The target was a GIY-YIG domain-containing protein from Alphaproteobacteria.

Target sequence: MPIIGNKLAFTRKNIDNAPDEPGVYALYVGGHLIYYGQSKTSIRRDLRDHLAGGMGECTAIATIYDRELALKPPTRQRDLLDEYKRAYGVLPHCNAEALNK

Starting antibody Fv, numbered sequentially along each chain: VH: EVQLQESGPSLVKPSQTLSLTCSVTGDSKSIGFWSWIRKFPGNKLEYMGYILDGSFALYHPSLKSRISITRDTSKNQHYLQLSSVTTEDTATYYCANVSNKYWGEGTLVTVSA VL: DIVLTQSPATLSVTPGDSVSLSCRASQSVEGRLHWYQQKSHESPRLLIKYASQLESGIPSRFSGSGSGTDFTLSINSVETEDFGMYFCQQRFSDPWTFGGGTKLEIK

All structures and binding outcomes here were computed predictions, and none was measured experimentally.

## Candidate 1

Once light-chain R32->I was made, the predicted interaction with the target was undermined. In CDR-L1, R32 had hydrogen-bonded to the backbone of target L51, A60 and A62. Isoleucine's side chain cannot donate such bonds, and the variant could not be placed reliably on the target.

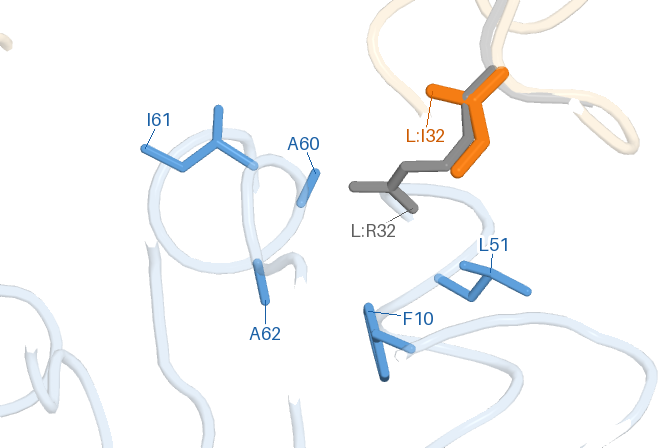
Light-chain R32->I, overlaid on the earlier pose near target L51, A60 and A62, with the old side chain gray, the new one orange and target residues blue. Only one of the repeated predictions is pictured each time, with dashes for its possible hydrogen bonds; the text counts only contacts that most of the models share.

## Candidate 2

The modeled complex suggested that heavy-chain K29->L tightened binding, and it became the running best. This CDR-H1 lysine had only grazed target E97, and leucine made no consistent contact. Interactions with target H93, E57 and A62 were lost elsewhere, so the contacts did not explain the gain.

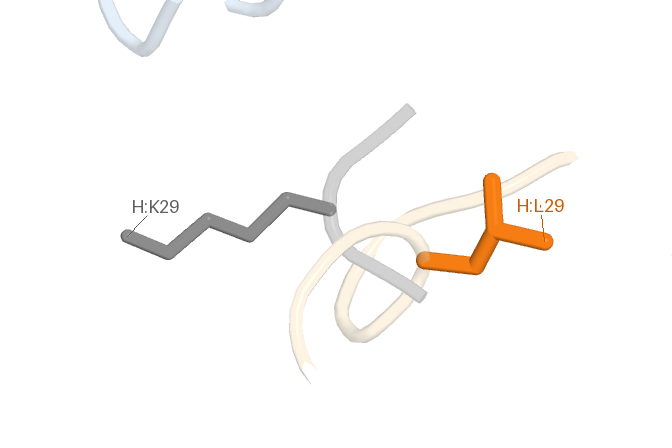
Heavy-chain K29->L, with no target residue close enough to draw.

## Candidate 3

Carrying heavy-chain S99->D, the binder was essentially unchanged in predicted binding. Both residues at this CDR-H3 position rested against target E57. Aspartate brought a like charge close to that glutamate without evident penalty, and serine was retained.

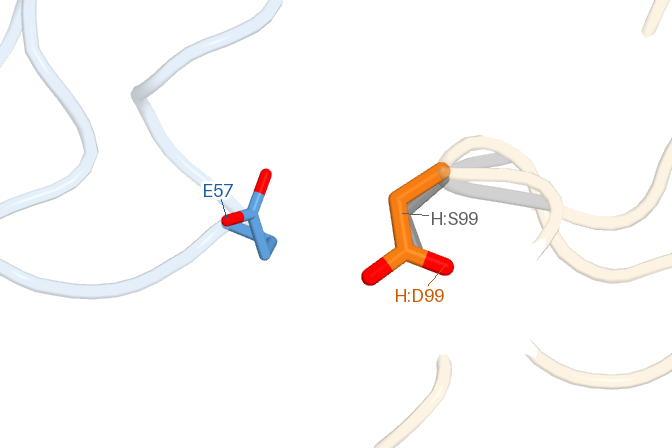
Heavy-chain S99->D beside target E57.

## Candidate 4

With light-chain Q53->R, the predicted interaction was strengthened, giving a new running best. In the preceding model, this CDR-L2 glutamine had merely brushed target A52, whereas arginine hydrogen-bonded to its backbone. That bond may have helped, although glutamine had also formed it in the starting design.

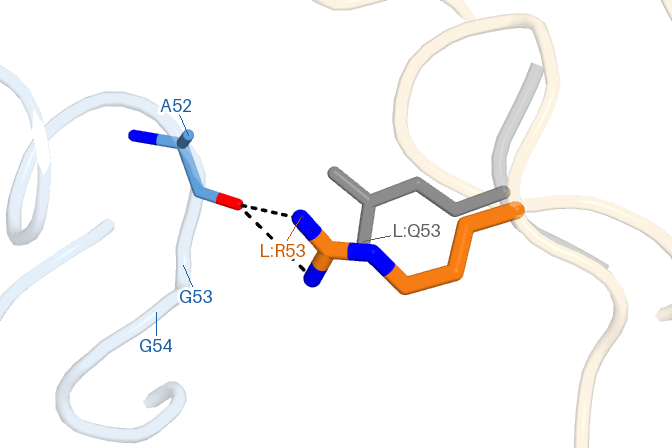
Light-chain Q53->R near target A52, G53 and G54.

## Candidate 5

Modeling suggested that heavy-chain I31->K loosened binding relative to the running best. The backbone of I31, in CDR-H1, had hydrogen-bonded to target H93, which lysine scarcely reached. Heavy-chain D53 also lost a bond to target H32, so the substitution may have shifted neighboring loops.

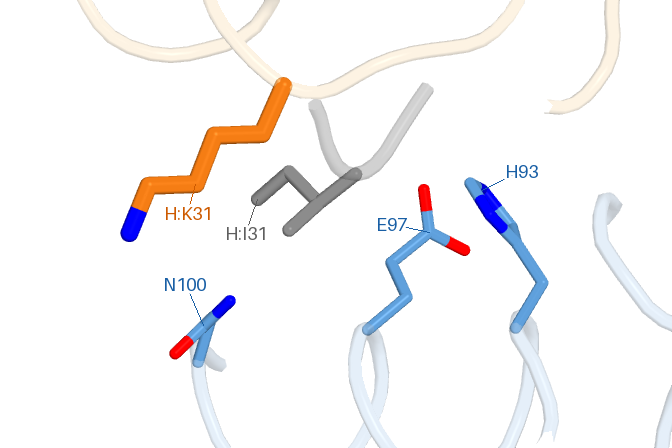
Heavy-chain I31->K near target H93, E97 and N100.

## Candidate 6

Carrying heavy-chain F33->I/light-chain R53->K, the binder was greatly improved in predicted binding and became the running best. In CDR-H1, F33 had lain against target C58, I61, H93 and C94, while isoleucine touched only C58 and H93. Lysine preserved the bond to the target A52 backbone.

Heavy-chain L52 gained contact with target H93, and heavy-chain I31 lost its bond to that residue. The smaller side chain at position 33 perhaps let the surfaces settle differently, but this candidate alone could not separate the substitutions.

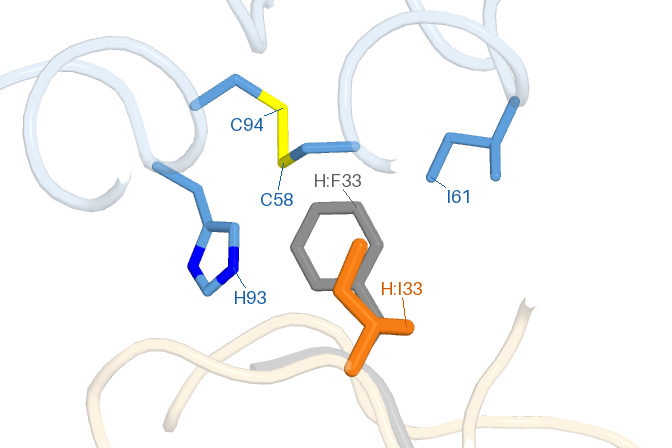
Heavy-chain F33->I among target C58, I61, H93 and C94.

## Candidate 7

Once light-chain Y50->A was made, the predicted interaction was severely undermined. This CDR-L2 tyrosine had covered target A52, G53 and E57 and hydrogen-bonded to E57. Alanine held none of these contacts, probably being too short to reach. Heavy-chain I33 also lost target C58, and light-chain R32 exchanged its backbone bond to target L51 for one to A62.

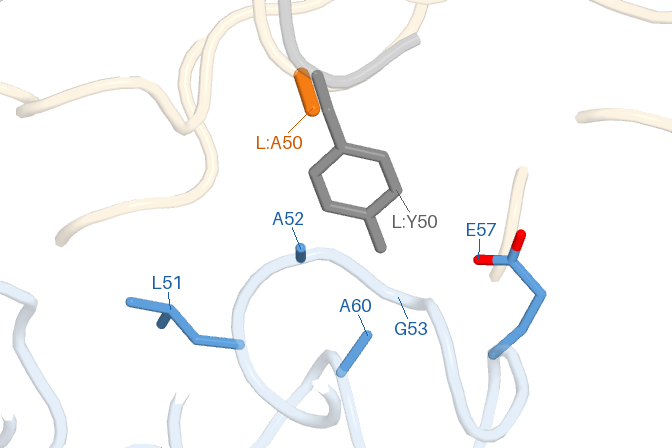
Light-chain Y50->A near target A52, G53 and E57.

## Candidate 8

The modeled complex suggested that heavy-chain I33->V/light-chain Y50->H loosened binding. Valine kept target H93 but no longer reached C58. Histidine reproduced the tyrosine's contacts, including the bond to target E57, while light-chain R32 traded its backbone bond to target L51 for one to F10. Either smaller side chain could have caused the decline.

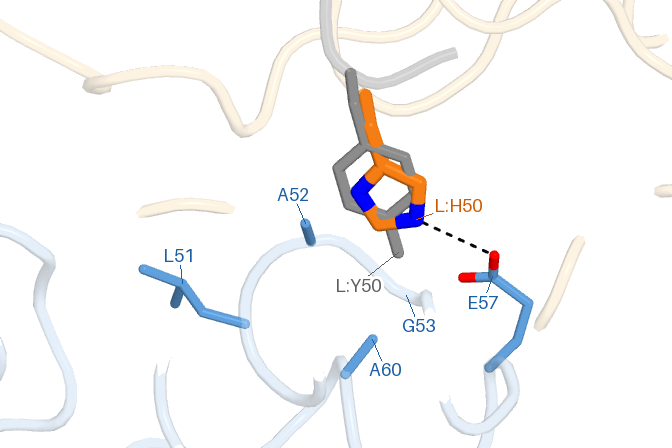
Light-chain Y50->H near target A52, G53 and E57.

## Candidate 9

Carrying heavy-chain F56->I, the binder was markedly impaired in predicted binding. In CDR-H2, the phenylalanine had spanned the target strand residues V29 and H32, whereas isoleucine reached only H32. Heavy-chain L58 picked up target V29 and heavy-chain I31 regained its bond to target H93, but neither compensated. Hydrophobicity without a broad ring appeared insufficient.

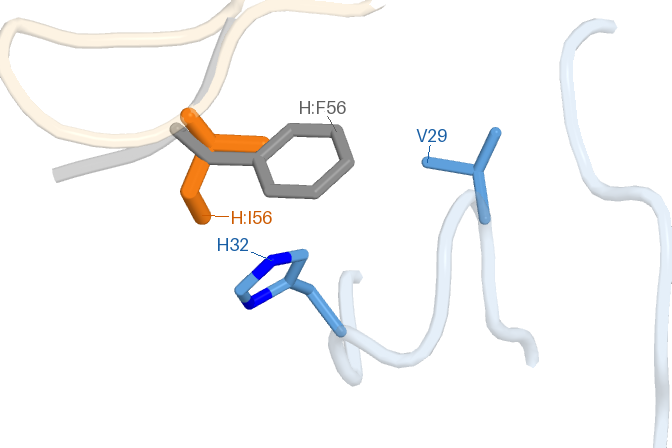
Heavy-chain F56->I beside target V29 and H32.

## Candidate 10

With heavy-chain L52->T, the predicted interaction was greatly weakened, and no dependable binding orientation emerged. This CDR-H2 leucine had nestled against target H93 and bonded to it through its own backbone. The shorter, more polar threonine may have failed to support that arrangement.

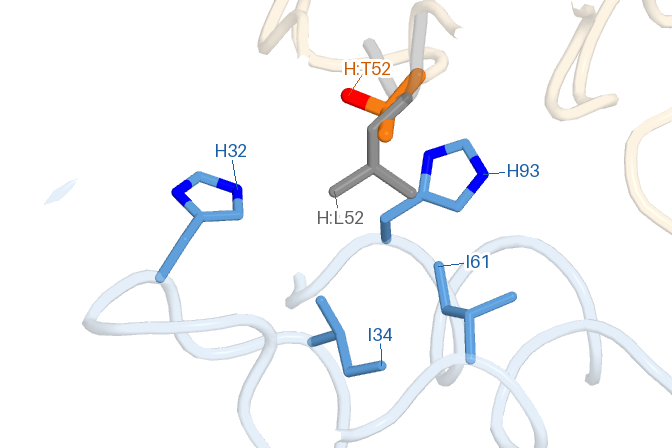
Heavy-chain L52->T, overlaid on the earlier pose near target H32, I34, I61 and H93.

## Candidate 11

Modeling suggested that light-chain K53->R did not appreciably change binding, and lysine was retained. Arginine kept the bond to the target A52 backbone and added nonpolar contact with that residue. Because this reversed one substitution from candidate 6 without cost, the earlier gain was attributable mainly to heavy-chain F33->I.

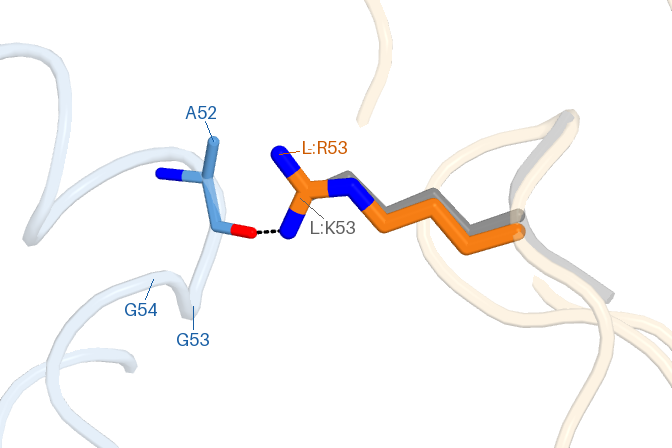
Light-chain K53->R near target A52, G53 and G54.

## Candidate 12

Carrying heavy-chain F56->N, the binder was strongly impaired in predicted binding. Asparagine touched and hydrogen-bonded to target H32 but gave up V29. As with isoleucine, the return of the bond from heavy-chain I31 to target H93 did not compensate. A polar contact seemed a poor replacement for a ring bridging both strand residues.

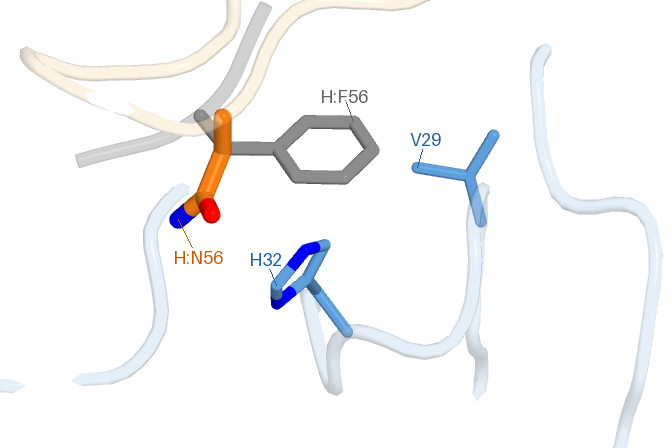
Heavy-chain F56->N beside target V29 and H32.

## Candidate 13

Once heavy-chain L29->K was made, the predicted interaction was preserved at about the level of the running best. Unlike leucine, lysine reached target N100, and heavy-chain D53 gained contact and a hydrogen bond with target H93. Leucine was kept, although its advantage in candidate 2 was no longer apparent in this background.

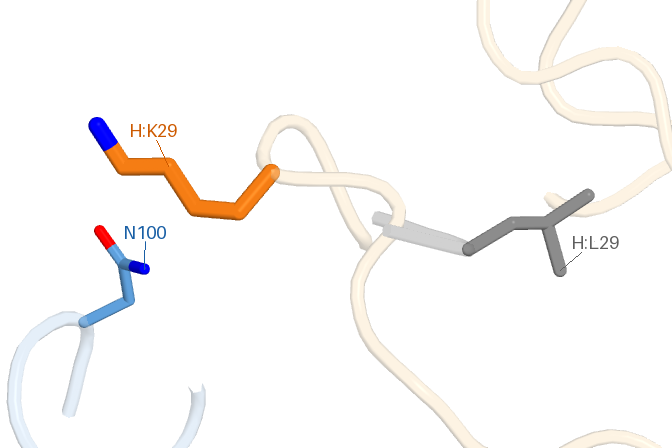
Heavy-chain L29->K near target N100, with the earlier binder overlaid on the new pose.

## Candidate 14

The modeled complex suggested that heavy-chain S99->P/light-chain E30->D loosened binding. Proline maintained contact with target E57. In CDR-L1, E30 had touched target T11 and R12 and bonded to the backbone of R12 and K13, but the shorter aspartate engaged only R12.

Heavy-chain I33 and V98 also lost target H93 and I61, respectively. Reduced reach in CDR-L1 and a more constrained CDR-H3 were both plausible causes, and neither was isolated.

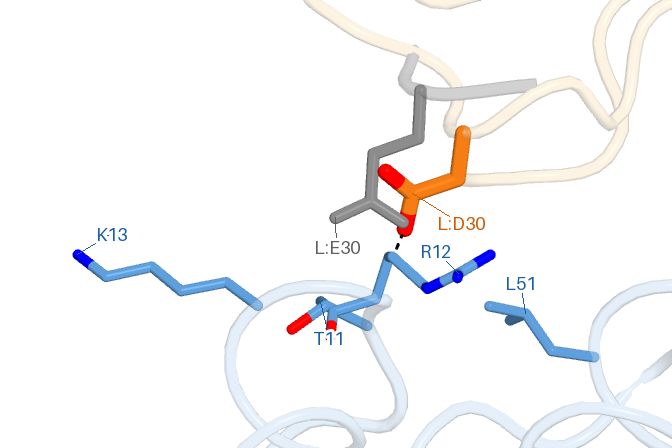
Light-chain E30->D near target T11, R12 and K13.

## Candidate 15

Carrying heavy-chain F56->Y, the binder was about level with the running best in predicted binding. Tyrosine retained target V29 and H32 and added a bond to the V29 backbone, while heavy-chain L52 gained target I34. Phenylalanine was kept, and the result supported the inference that the ring was what mattered.

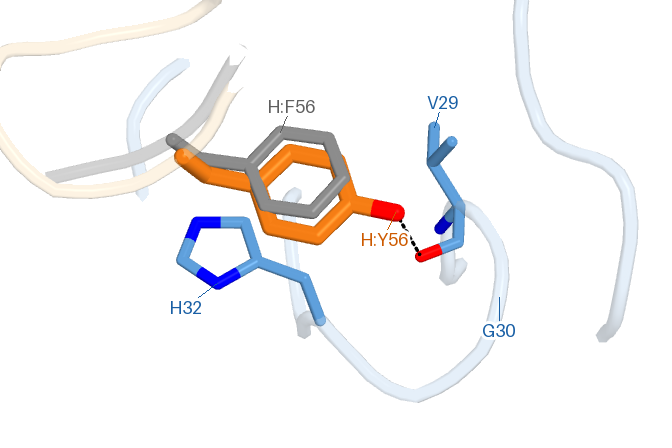
Heavy-chain F56->Y beside target V29, G30 and H32.

## Candidate 16

With light-chain R32->H, the predicted interaction was sharply undermined. Histidine kept the contact and backbone bond with target L51 but lost the bond to A60, and light-chain E30 lost its bond to target K13. The ring probably lacked the reach to bridge backbone carbonyls as arginine had.

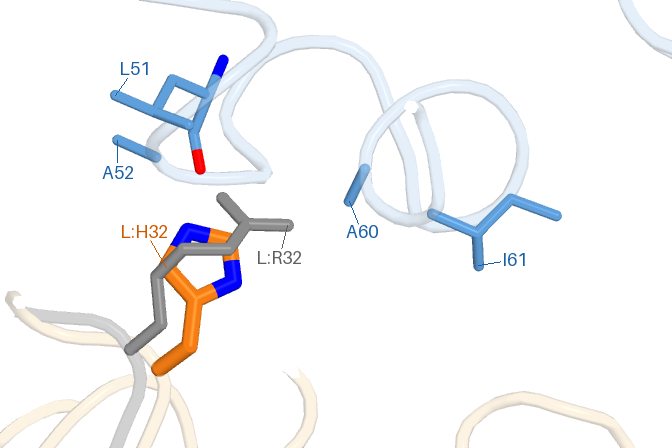
Light-chain R32->H near target L51, A52, A60 and I61.

## Candidate 17

Modeling suggested that light-chain R32->Y greatly loosened binding. Arginine had tied together the backbone of target L51 and A60, whereas the tyrosine variant yielded no trustworthy complex. Together with the isoleucine and histidine results, this implied a need for arginine's long, flexible, positively charged donor group.

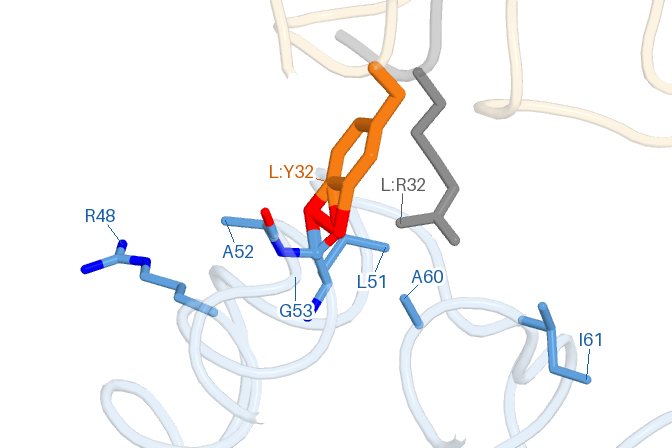
Light-chain R32->Y near target L51, A52, A60 and I61.

## Candidate 18

Carrying light-chain K53->Q, the binder was effectively unchanged in predicted binding, and lysine stayed. Glutamine made the same bond to the target A52 backbone. A hydrogen-bond donor therefore seemed sufficient in this background, with no need for positive charge.

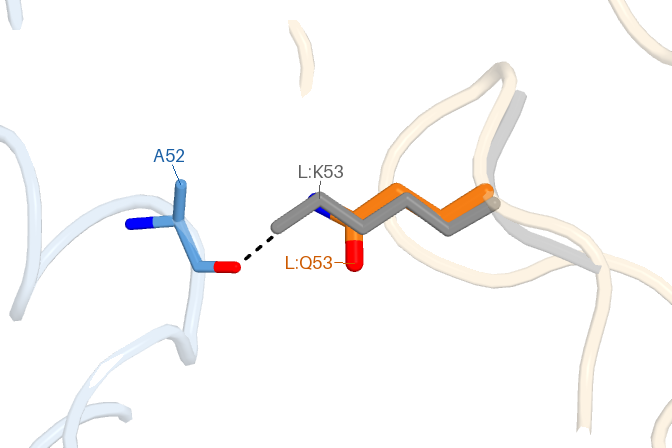
Light-chain K53->Q beside target A52.

## Final design and target preferences

The best design overall was candidate 6, which differed from the start by heavy-chain K29->L/heavy-chain F33->I/light-chain Q53->K. It was predicted to bind far better than the starting design, with a confidently modeled interface.

Final sequence: VH: EVQLQESGPSLVKPSQTLSLTCSVTGDSLSIGIWSWIRKFPGNKLEYMGYILDGSFALYHPSLKSRISITRDTSKNQHYLQLSSVTTEDTATYYCANVSNKYWGEGTLVTVSA VL: DIVLTQSPATLSVTPGDSVSLSCRASQSVEGRLHWYQQKSHESPRLLIKYASKLESGIPSRFSGSGSGTDFTLSINSVETEDFGMYFCQQRFSDPWTFGGGTKLEIK

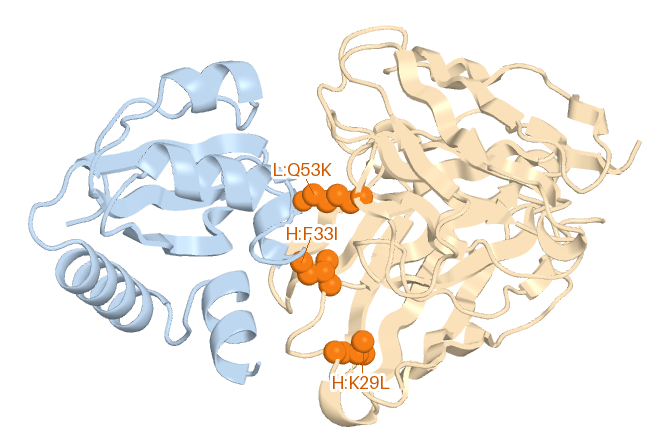
The final complex, with the target pale blue, the binder pale orange and side chains differing from the start as orange spheres.

On the light chain, the predictions favored arginine at position 32 to bond with the backbone of target L51 and A60, and tyrosine at 50 to cover target A52, G53 and E57. Glutamate at 30 reached the backbone of target R12 and K13, although its replacement was tested only in combination. Lysine, arginine and glutamine all served at 53.

On the heavy chain, they favored isoleucine over phenylalanine at 33, against target C58 and H93, and leucine at 52, also against H93. Position 56 called for an aromatic ring, phenylalanine or tyrosine, across target V29 and H32. Position 29 accepted leucine or lysine in the final background, and 99 had tolerated aspartate earlier.

The predictions most strongly disfavored replacing light-chain R32, truncating light-chain Y50, removing the ring of heavy-chain F56 and placing threonine at heavy-chain 52. Lysine at heavy-chain 31 and both paired substitutions that shortened heavy-chain I33 or light-chain E30 were also unfavorable. Extra contacts alone did not reliably improve predicted binding.